The target was a DUF600 family protein from Novosphingobium, possibly just one domain of it. Its binding site spanned helices, strands and loops, with aromatic side chains set among many acidic ones. The binder was a nanobody, numbered here sequentially along its chain, as is the target. All structures and binding outcomes were computed, and none was measured.

Target sequence: MGSSDSADRQSNYRRIVDIIDEFVESDGKIFSYCMADDGFVSIAVYSEEGDHILRHDMLDKLSDPVLDAWYAEPKGKRWEYFELIINDADFTFDFTYPGEFDPDEGWSDRETRLLEKNLGRKPVDYGSAEGWVYPE

Starting nanobody: QVQLQESGGGSVQAGGSLRLSCVASGSTLSNSYVDWYRQAPGKQRELVAGIIGRGLTIYGDFVKGRFTISRDNAKNTVYLQMDSLKPEDTAVYYCAAGPLGSGSSGEIYWGHGTQVTVSS

Predicted complex (target, then binder):
């Protein structure tokens, strides 16, 4: 049970990294925040672009891989969200589980805090014609 | 242009009820998380309620069953029903939603806020 299931689980997360590497071209760090629940996923992918951050729309490419990884975890041991840093050839996942986060922090505040934690306070380019969004 | 607009705030006596609305224009809320926050003068912003997906919800500890968040996708609106209001619920209430937009966009948006005042 453990080692075979563990190898299958690890390949699910490698698949997520491989997809991001394929579709996001950046010389800097890449940060991804993914939240999942039964039948739901929220996906943010950001790349560090020197003095600003670029957000990538990866929902269509990552929804199934992220949900597959989440469902592959044993019931009762599924993460609430993960933070993923990709830096050159290395990557690191940091999983947060139910009971390990501030229940009084809303999801919008959580995403902002994690972005600033991982990539710092920089203007964000969301790819809109309205330009960059500056941190307060 | 994506915008969020709150409405439904006002003044009410303790024990009363109010229903706040958060309406999005320029994007749909159906695939977004939507949070309600509040901020009283001199205090930090705090979570009131949030909703995602098919109706998975979270509530701030102080709510204690008094408030209910809900979503009407046909009207692109999220509601906060506030019952059994107390003077300490007096604050400006904000909705925030994200990610909103299409294509490469996925920005988090904040409304302008609506004042709720509860008198004893």
């Amino acid at each position: 049970m453990g080692s075979s299931d563990s190898a299958d689980r690890q390949s699910n997360y490698r698949r997520i990294v491989d997809i991001i590497d394929e579709f996001v071209e950046s010389d800097g760090k890449i940060f991804s925040y993914c939240m999942a629940d039964d039948g739901f996923v929220s996906i943010a992918v950001y790349s560090e672009e020197g003095d600003h951050i670029l957000r990538h729309d990866m929902l269509d490419k990552l929804s199934d891989p992220v949900l597959d990884a989440w469902y592959a975890e044993p019931k009762g041991k599924r993460w609430e969200y993960f933070e993923l840093i990709i830096n050159d050839a290395d990557f690191t996942f940091d999983f947060t589980y139910p009971g390990e986060f501030d229940p009084d922090e809303g999801w919008s505040d959580r995403e902002t805090r994690l972005l600033e934690k991982n990539l710092g306070r920089k203007p964000v380019d969301y790819g809109s014609a309205e330009g960059w969004v500056y941190p307060e | 242009q994506v915008q969020l607009q709150e409405s439904g705030g006002g003044s009410v006596q303790a024990g009363g009820s109010l229903r706040l609305s958060c309406v999005a224009s320029g994007s749909t809320l159906s695939n977004s998380y939507v949070d309600w926050y509040r901020q009283a003068p001199g205090k930090q912003r705090e979570l009131v309620a949030g909703i995602i997906g098919r109706g998975l919800t979270i509530y701030g500890d102080f709510v204690k069953g008094r408030f209910t968040i809900s979503r009407d996708n046909a009207k692109n609106t999220v509601y906060l029903q506030m019952d059994s209001l107390k003077p300490e619920d007096t604050a400006v209430y904000y909705c925030a939603a994200g990610p909103l937009g299409s294509g490469s966009s996925g920005e988090i948006y904040w409304g302008h806020g609506t004042q709720v005042t509860v008198s004893s």

Initially, binder Y33, D35, I52 and I58 gathered around target W107. In the framework, binder Y37 and L47 lay along target residues between D104 and D109, and binder R45 formed a salt bridge with target D109. Each mutant was built on the template, meaning the best design so far, and compared with it. Substitutions always refer to the binder.

The first mutant was S104D+G106N, in CDR3. S104 had grazed target D57 and Y126, and the backbone of G106 had hydrogen-bonded to target R55. With both in place, predicted binding was weaker than the template's. No reliable pose emerged. Aspartate may have been repelled by target D57, or the loop may have needed glycine's flexibility.

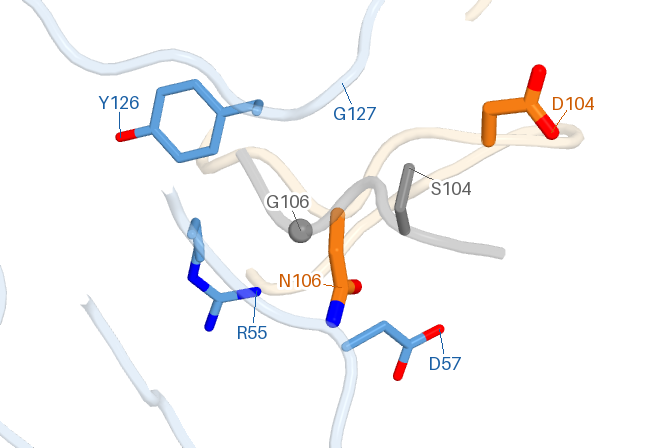
S104D+G106N near target R55, D57, Y126 and G127, with old side chains gray, new ones orange and target residues blue. Each close-up shows one of several predicted models, with close polar atoms joined by dashes; the text counts only contacts that most of the models share.

Y33F altered a CDR1 tyrosine that packed against target W107 and S108 and hydrogen-bonded to target E111. The prediction flagged a possible loss of affinity. The pose became uncertain, and since phenylalanine lacks only the hydroxyl, that group's hydrogen bond probably mattered.

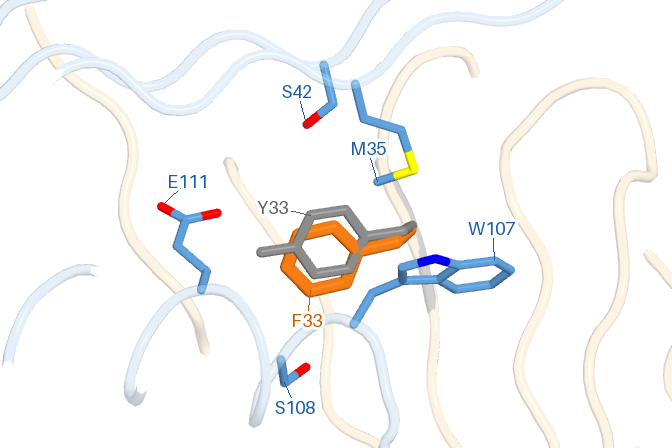
Y33F among target M35, S42, W107, S108 and E111.

I52L+E107Q changed a CDR2 residue resting on target F40 and W107 and a CDR3 residue resting on target Y126. Given this pair, the nanobody was expected to bind better. L52 kept both aromatic partners, Q107 added target V133, and binder L47 gained a backbone hydrogen bond with target D104, although binder G106 lost its bond to target R55. Leucine's shape or the removal of a negative charge near an acidic surface could have helped. Both substitutions entered the template.

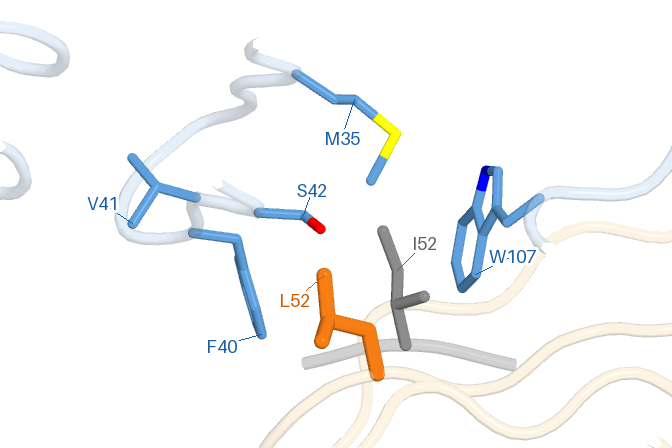
I52L beside target M35, F40, V41, S42 and W107.

I51K replaced a CDR2 residue that only brushed target W107. Modelled binding came out weaker than for the template. Lysine touched that ring just as lightly, and binder Y109 lost a hydrogen bond to target E130. The contacts offered little explanation, though position 51 usually faces a nanobody's core, where charge is costly.

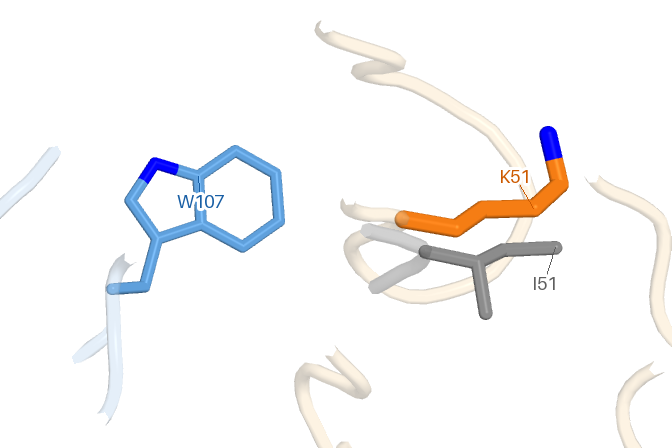
I51K with target W107.

R54S shortened a CDR2 side chain that had only slight contact with target F40. The calculation pointed to a possible affinity gain. Serine hydrogen-bonded to target D37, binder Y33 gained packing on target M35 and S42, and binder G106 recovered its bond to target R55. A small polar residue apparently let the loops seat better, and R54S was carried forward.

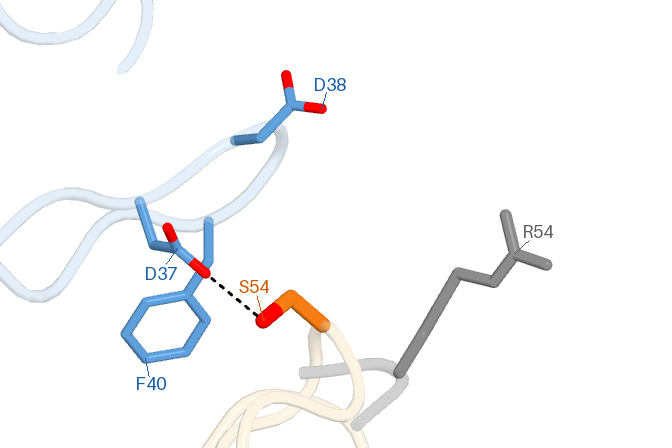
R54S near target D37, D38 and F40, with the old binder laid onto the new pose.

D35E lengthened a CDR1 aspartate that packed on target G106 and W107 and hydrogen-bonded to the target's S108 side chain and W107 and S108 backbone. This mutant was predicted to bind far worse. It could not be placed with confidence. The charge was unchanged, so the extra methylene probably pushed the carboxylate out of a closely fitted network.

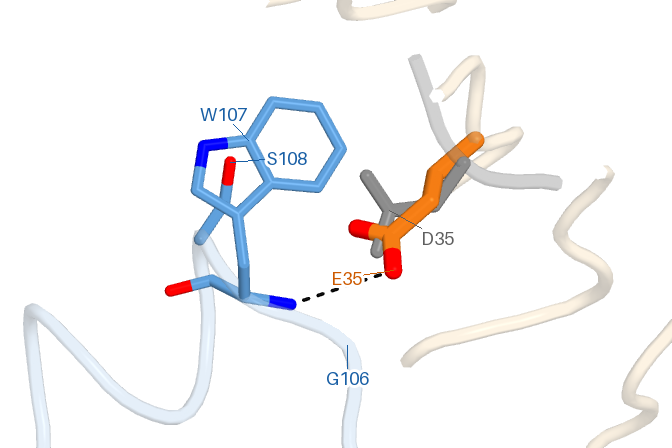
D35E against target G106, W107 and S108.

G50P+G103N replaced glycines in CDR2 and CDR3 that skimmed target W107 and D57, respectively. With these substitutions, computed binding was far weaker than the template's. No dependable complex was found. Proline may have distorted the strand leading into CDR2, but its effect could not be separated from asparagine's.

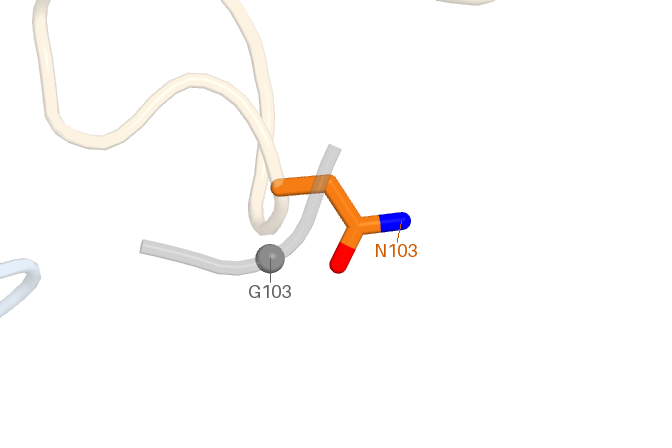
G103N, with no target residue close enough to be drawn.

Y33R+I108P changed two residues that both contacted target S108 and E111, with Y33 also resting on target M35, S42 and W107. The model flagged a large possible loss of affinity. The pose was unresolved. Arginine might pair with a glutamate but would lack the ring's packing, while proline could have bent CDR3.

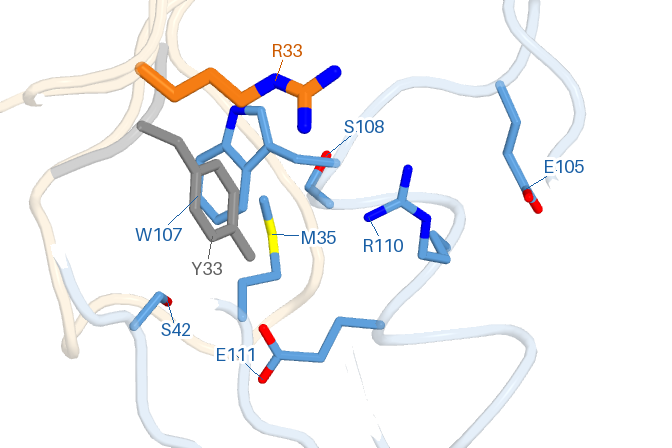
Y33R among target M35, S42, E105, W107, S108, R110 and E111.

S54P replaced the serine bonded to target D37. The nanobody was expected to bind far worse with it. Proline packed on target F40 instead, and binder Y33 lost target M35 and S42. Arginine had lacked the same hydrogen bond, so proline's rigid backbone may have added a penalty of its own.

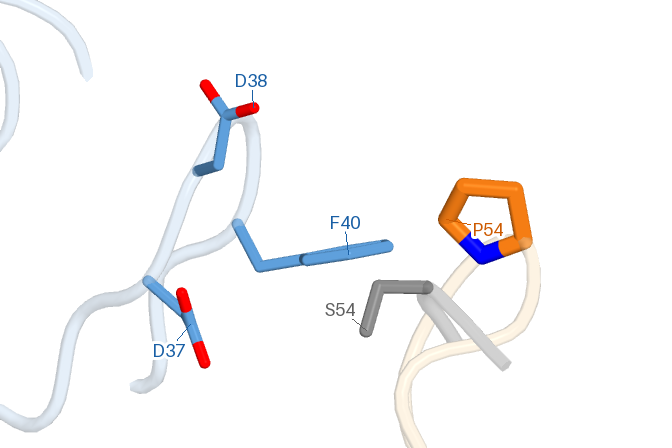
S54P near target D37, D38 and F40.

G50V+S105D altered the glycine beside target W107 and a CDR3 serine in light contact with target R55, Y126 and S128. Predicted binding fell far below the template's. No convincing pose remained. Valine may have crowded the tryptophan, or aspartate may have suited the acidic surroundings poorly.

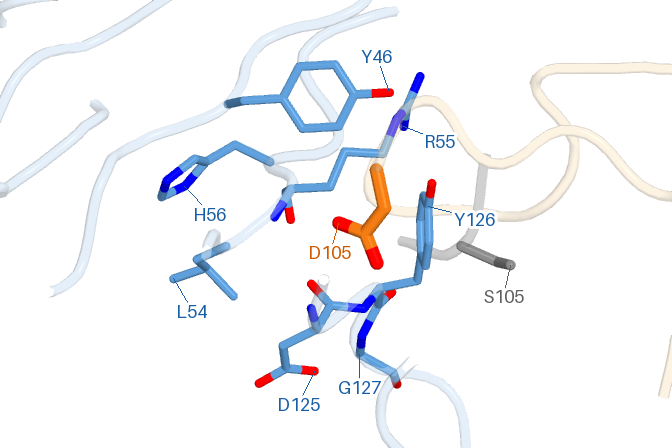
S105D near target R55, H56, D125, Y126 and G127, with the mutant laid onto the earlier design's pose.

Q107M exchanged the glutamine lying on target Y126. The prediction suggested little change in affinity. Methionine packed on target Y126 and V133, implying that a long neutral side chain served whether polar or not. The template kept glutamine.

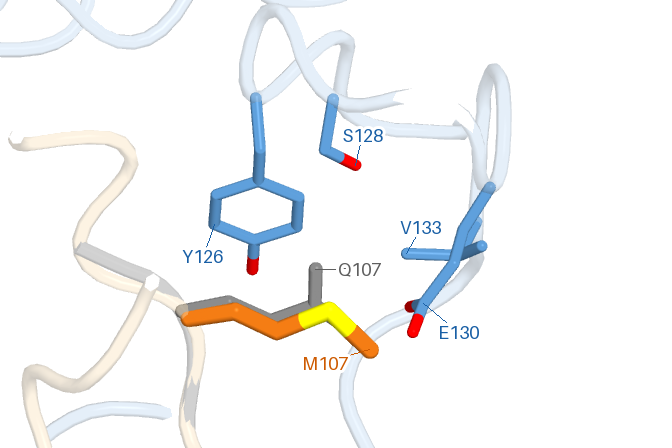
Q107M with target Y126, S128, E130 and V133.

L52F+A96V enlarged a leucine nestled against target D37, F40 and W107 and a CDR3 alanine that grazed target S108. Given both, the nanobody was predicted to bind far worse. Its placement became unreliable. Phenylalanine may have overfilled a space suited to leucine, though valine could also have contributed.

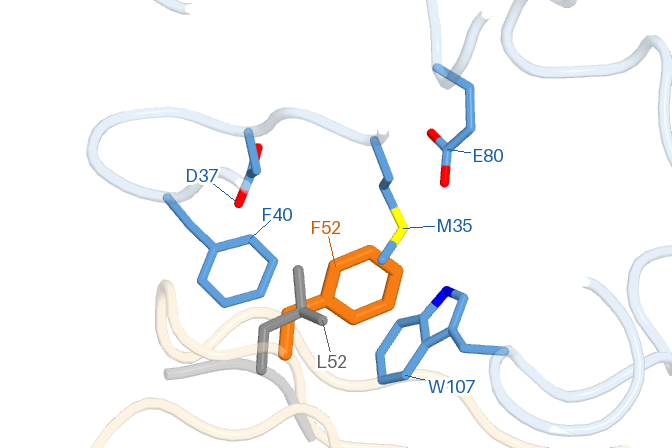
L52F among target M35, D37, F40, E80 and W107, with the mutant laid onto the earlier design's pose.

A96T changed that same alanine near target S108. Modelled binding was about the same as the template's. Threonine hydrogen-bonded to target S108, but binder Y37 lost its contacts with that serine and binder L56 left target W107. These changes seemingly cancelled, and alanine stayed. Threonine resembles valine in shape, so this cast more suspicion on L52F in the preceding mutant.

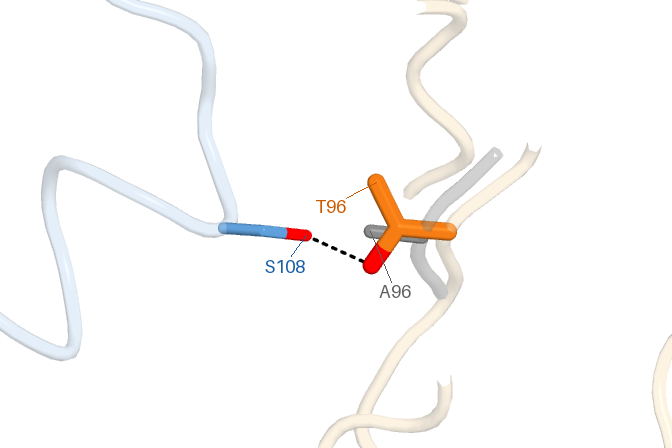
A96T beside target S108.

G53D+A97M replaced CDR2 and CDR3 residues that scarcely reached target F40 and S108, respectively. The calculation indicated no real shift in affinity. Neither new side chain held a steady contact. Elsewhere, gains such as binder W110 packing on target S108 and D109 may have offset lost packing by binder D35. The template was unchanged.

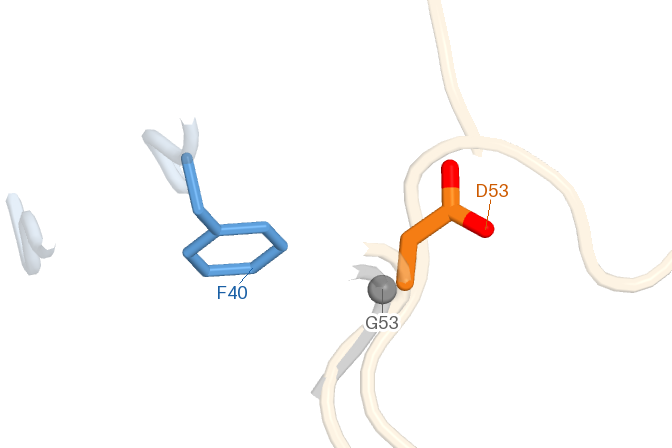
G53D near target F40.

G101R put a long cationic side chain at a CDR3 position with no lasting target contact. The nanobody was expected to bind better with it. Arginine formed salt bridges with target D57 and D60 and packed on target L59, while binder P99 and S104 settled against target R55 and Y126, respectively. Pairing with this acidic patch probably drove the gain, and R101 joined the template.

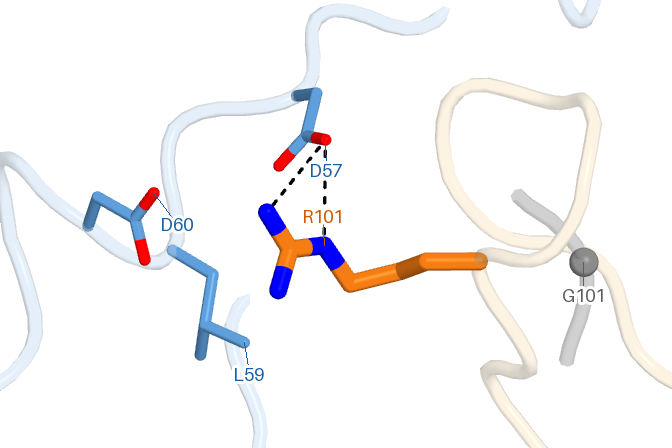
G101R with target D57, L59 and D60.

D35E+I108V altered the aspartate bonded to target W107 and S108 and the isoleucine packed on target S108 and E111. Computed binding was far weaker than for the template. There was no trustworthy pose. D35E had done this alone, so little could be learned about valine.

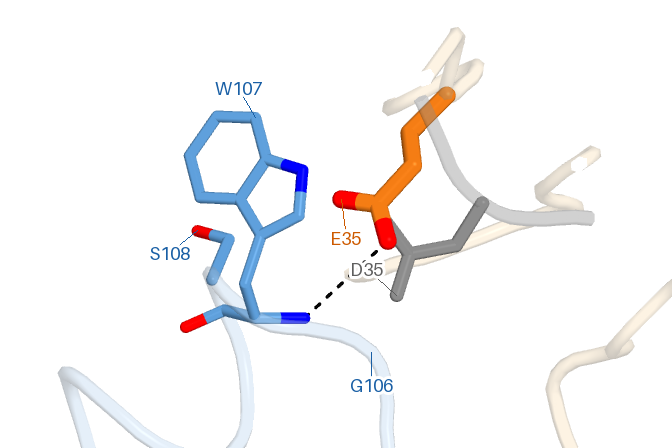
D35E next to target G106, W107 and S108.

N31Y+Y33T changed a CDR1 asparagine that brushed target F40 and the tyrosine spanning target M35, S42, W107, S108 and E111. The prediction flagged a large possible drop in affinity. No pose could be assigned confidently. Threonine was probably too short to replace those contacts, although N31Y was never tested alone.

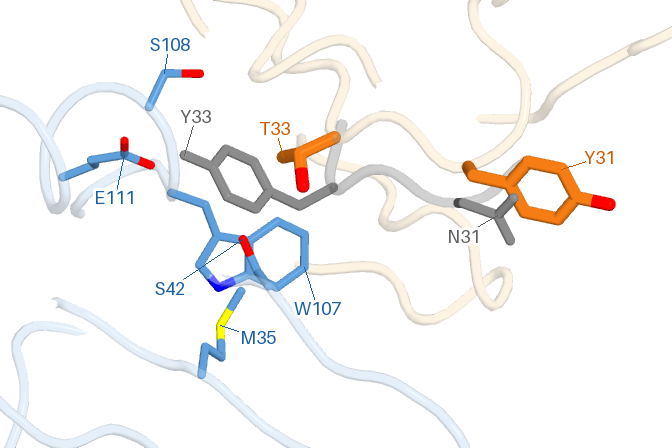
N31Y+Y33T with target M35, S42, W107, S108 and E111.

The best design overall carried I52L+R54S+G101R+E107Q. It had a confidently modelled interface and was predicted to bind far better than the starting nanobody.

Final nanobody: QVQLQESGGGSVQAGGSLRLSCVASGSTLSNSYVDWYRQAPGKQRELVAGILGSGLTIYGDFVKGRFTISRDNAKNTVYLQMDSLKPEDTAVYYCAAGPLRSGSSGQIYWGHGTQVTVSS

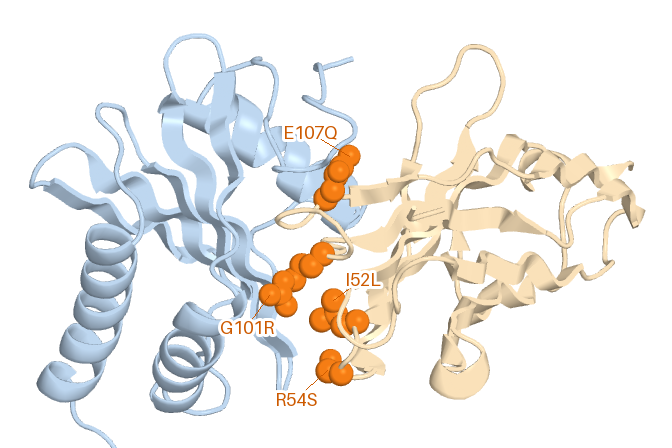
The whole final complex, with the target pale blue, the binder pale orange and side chains that differ from the start as orange spheres.

The predictions favored a close fit around target W107 and S108. That meant tyrosine at binder position 33, with its hydroxyl reaching target E111, the short aspartate at 35, and an aliphatic residue such as leucine at 52 against target F40 and W107. Binder Y37, R45 and L47 supplied framework contacts, though they were never varied. Around this core, the models preferred serine at binder position 54 for target D37, arginine at 101 for target D57 and D60, and a long neutral side chain at 107 over target Y126.

The predictions argued against removing the hydroxyl at binder position 33, lengthening 35, or placing lysine at 51 or proline at 54. More tentatively, because these came only in pairs, they disfavored bulk at 50 or 52 and added negative charge at 104 or 105.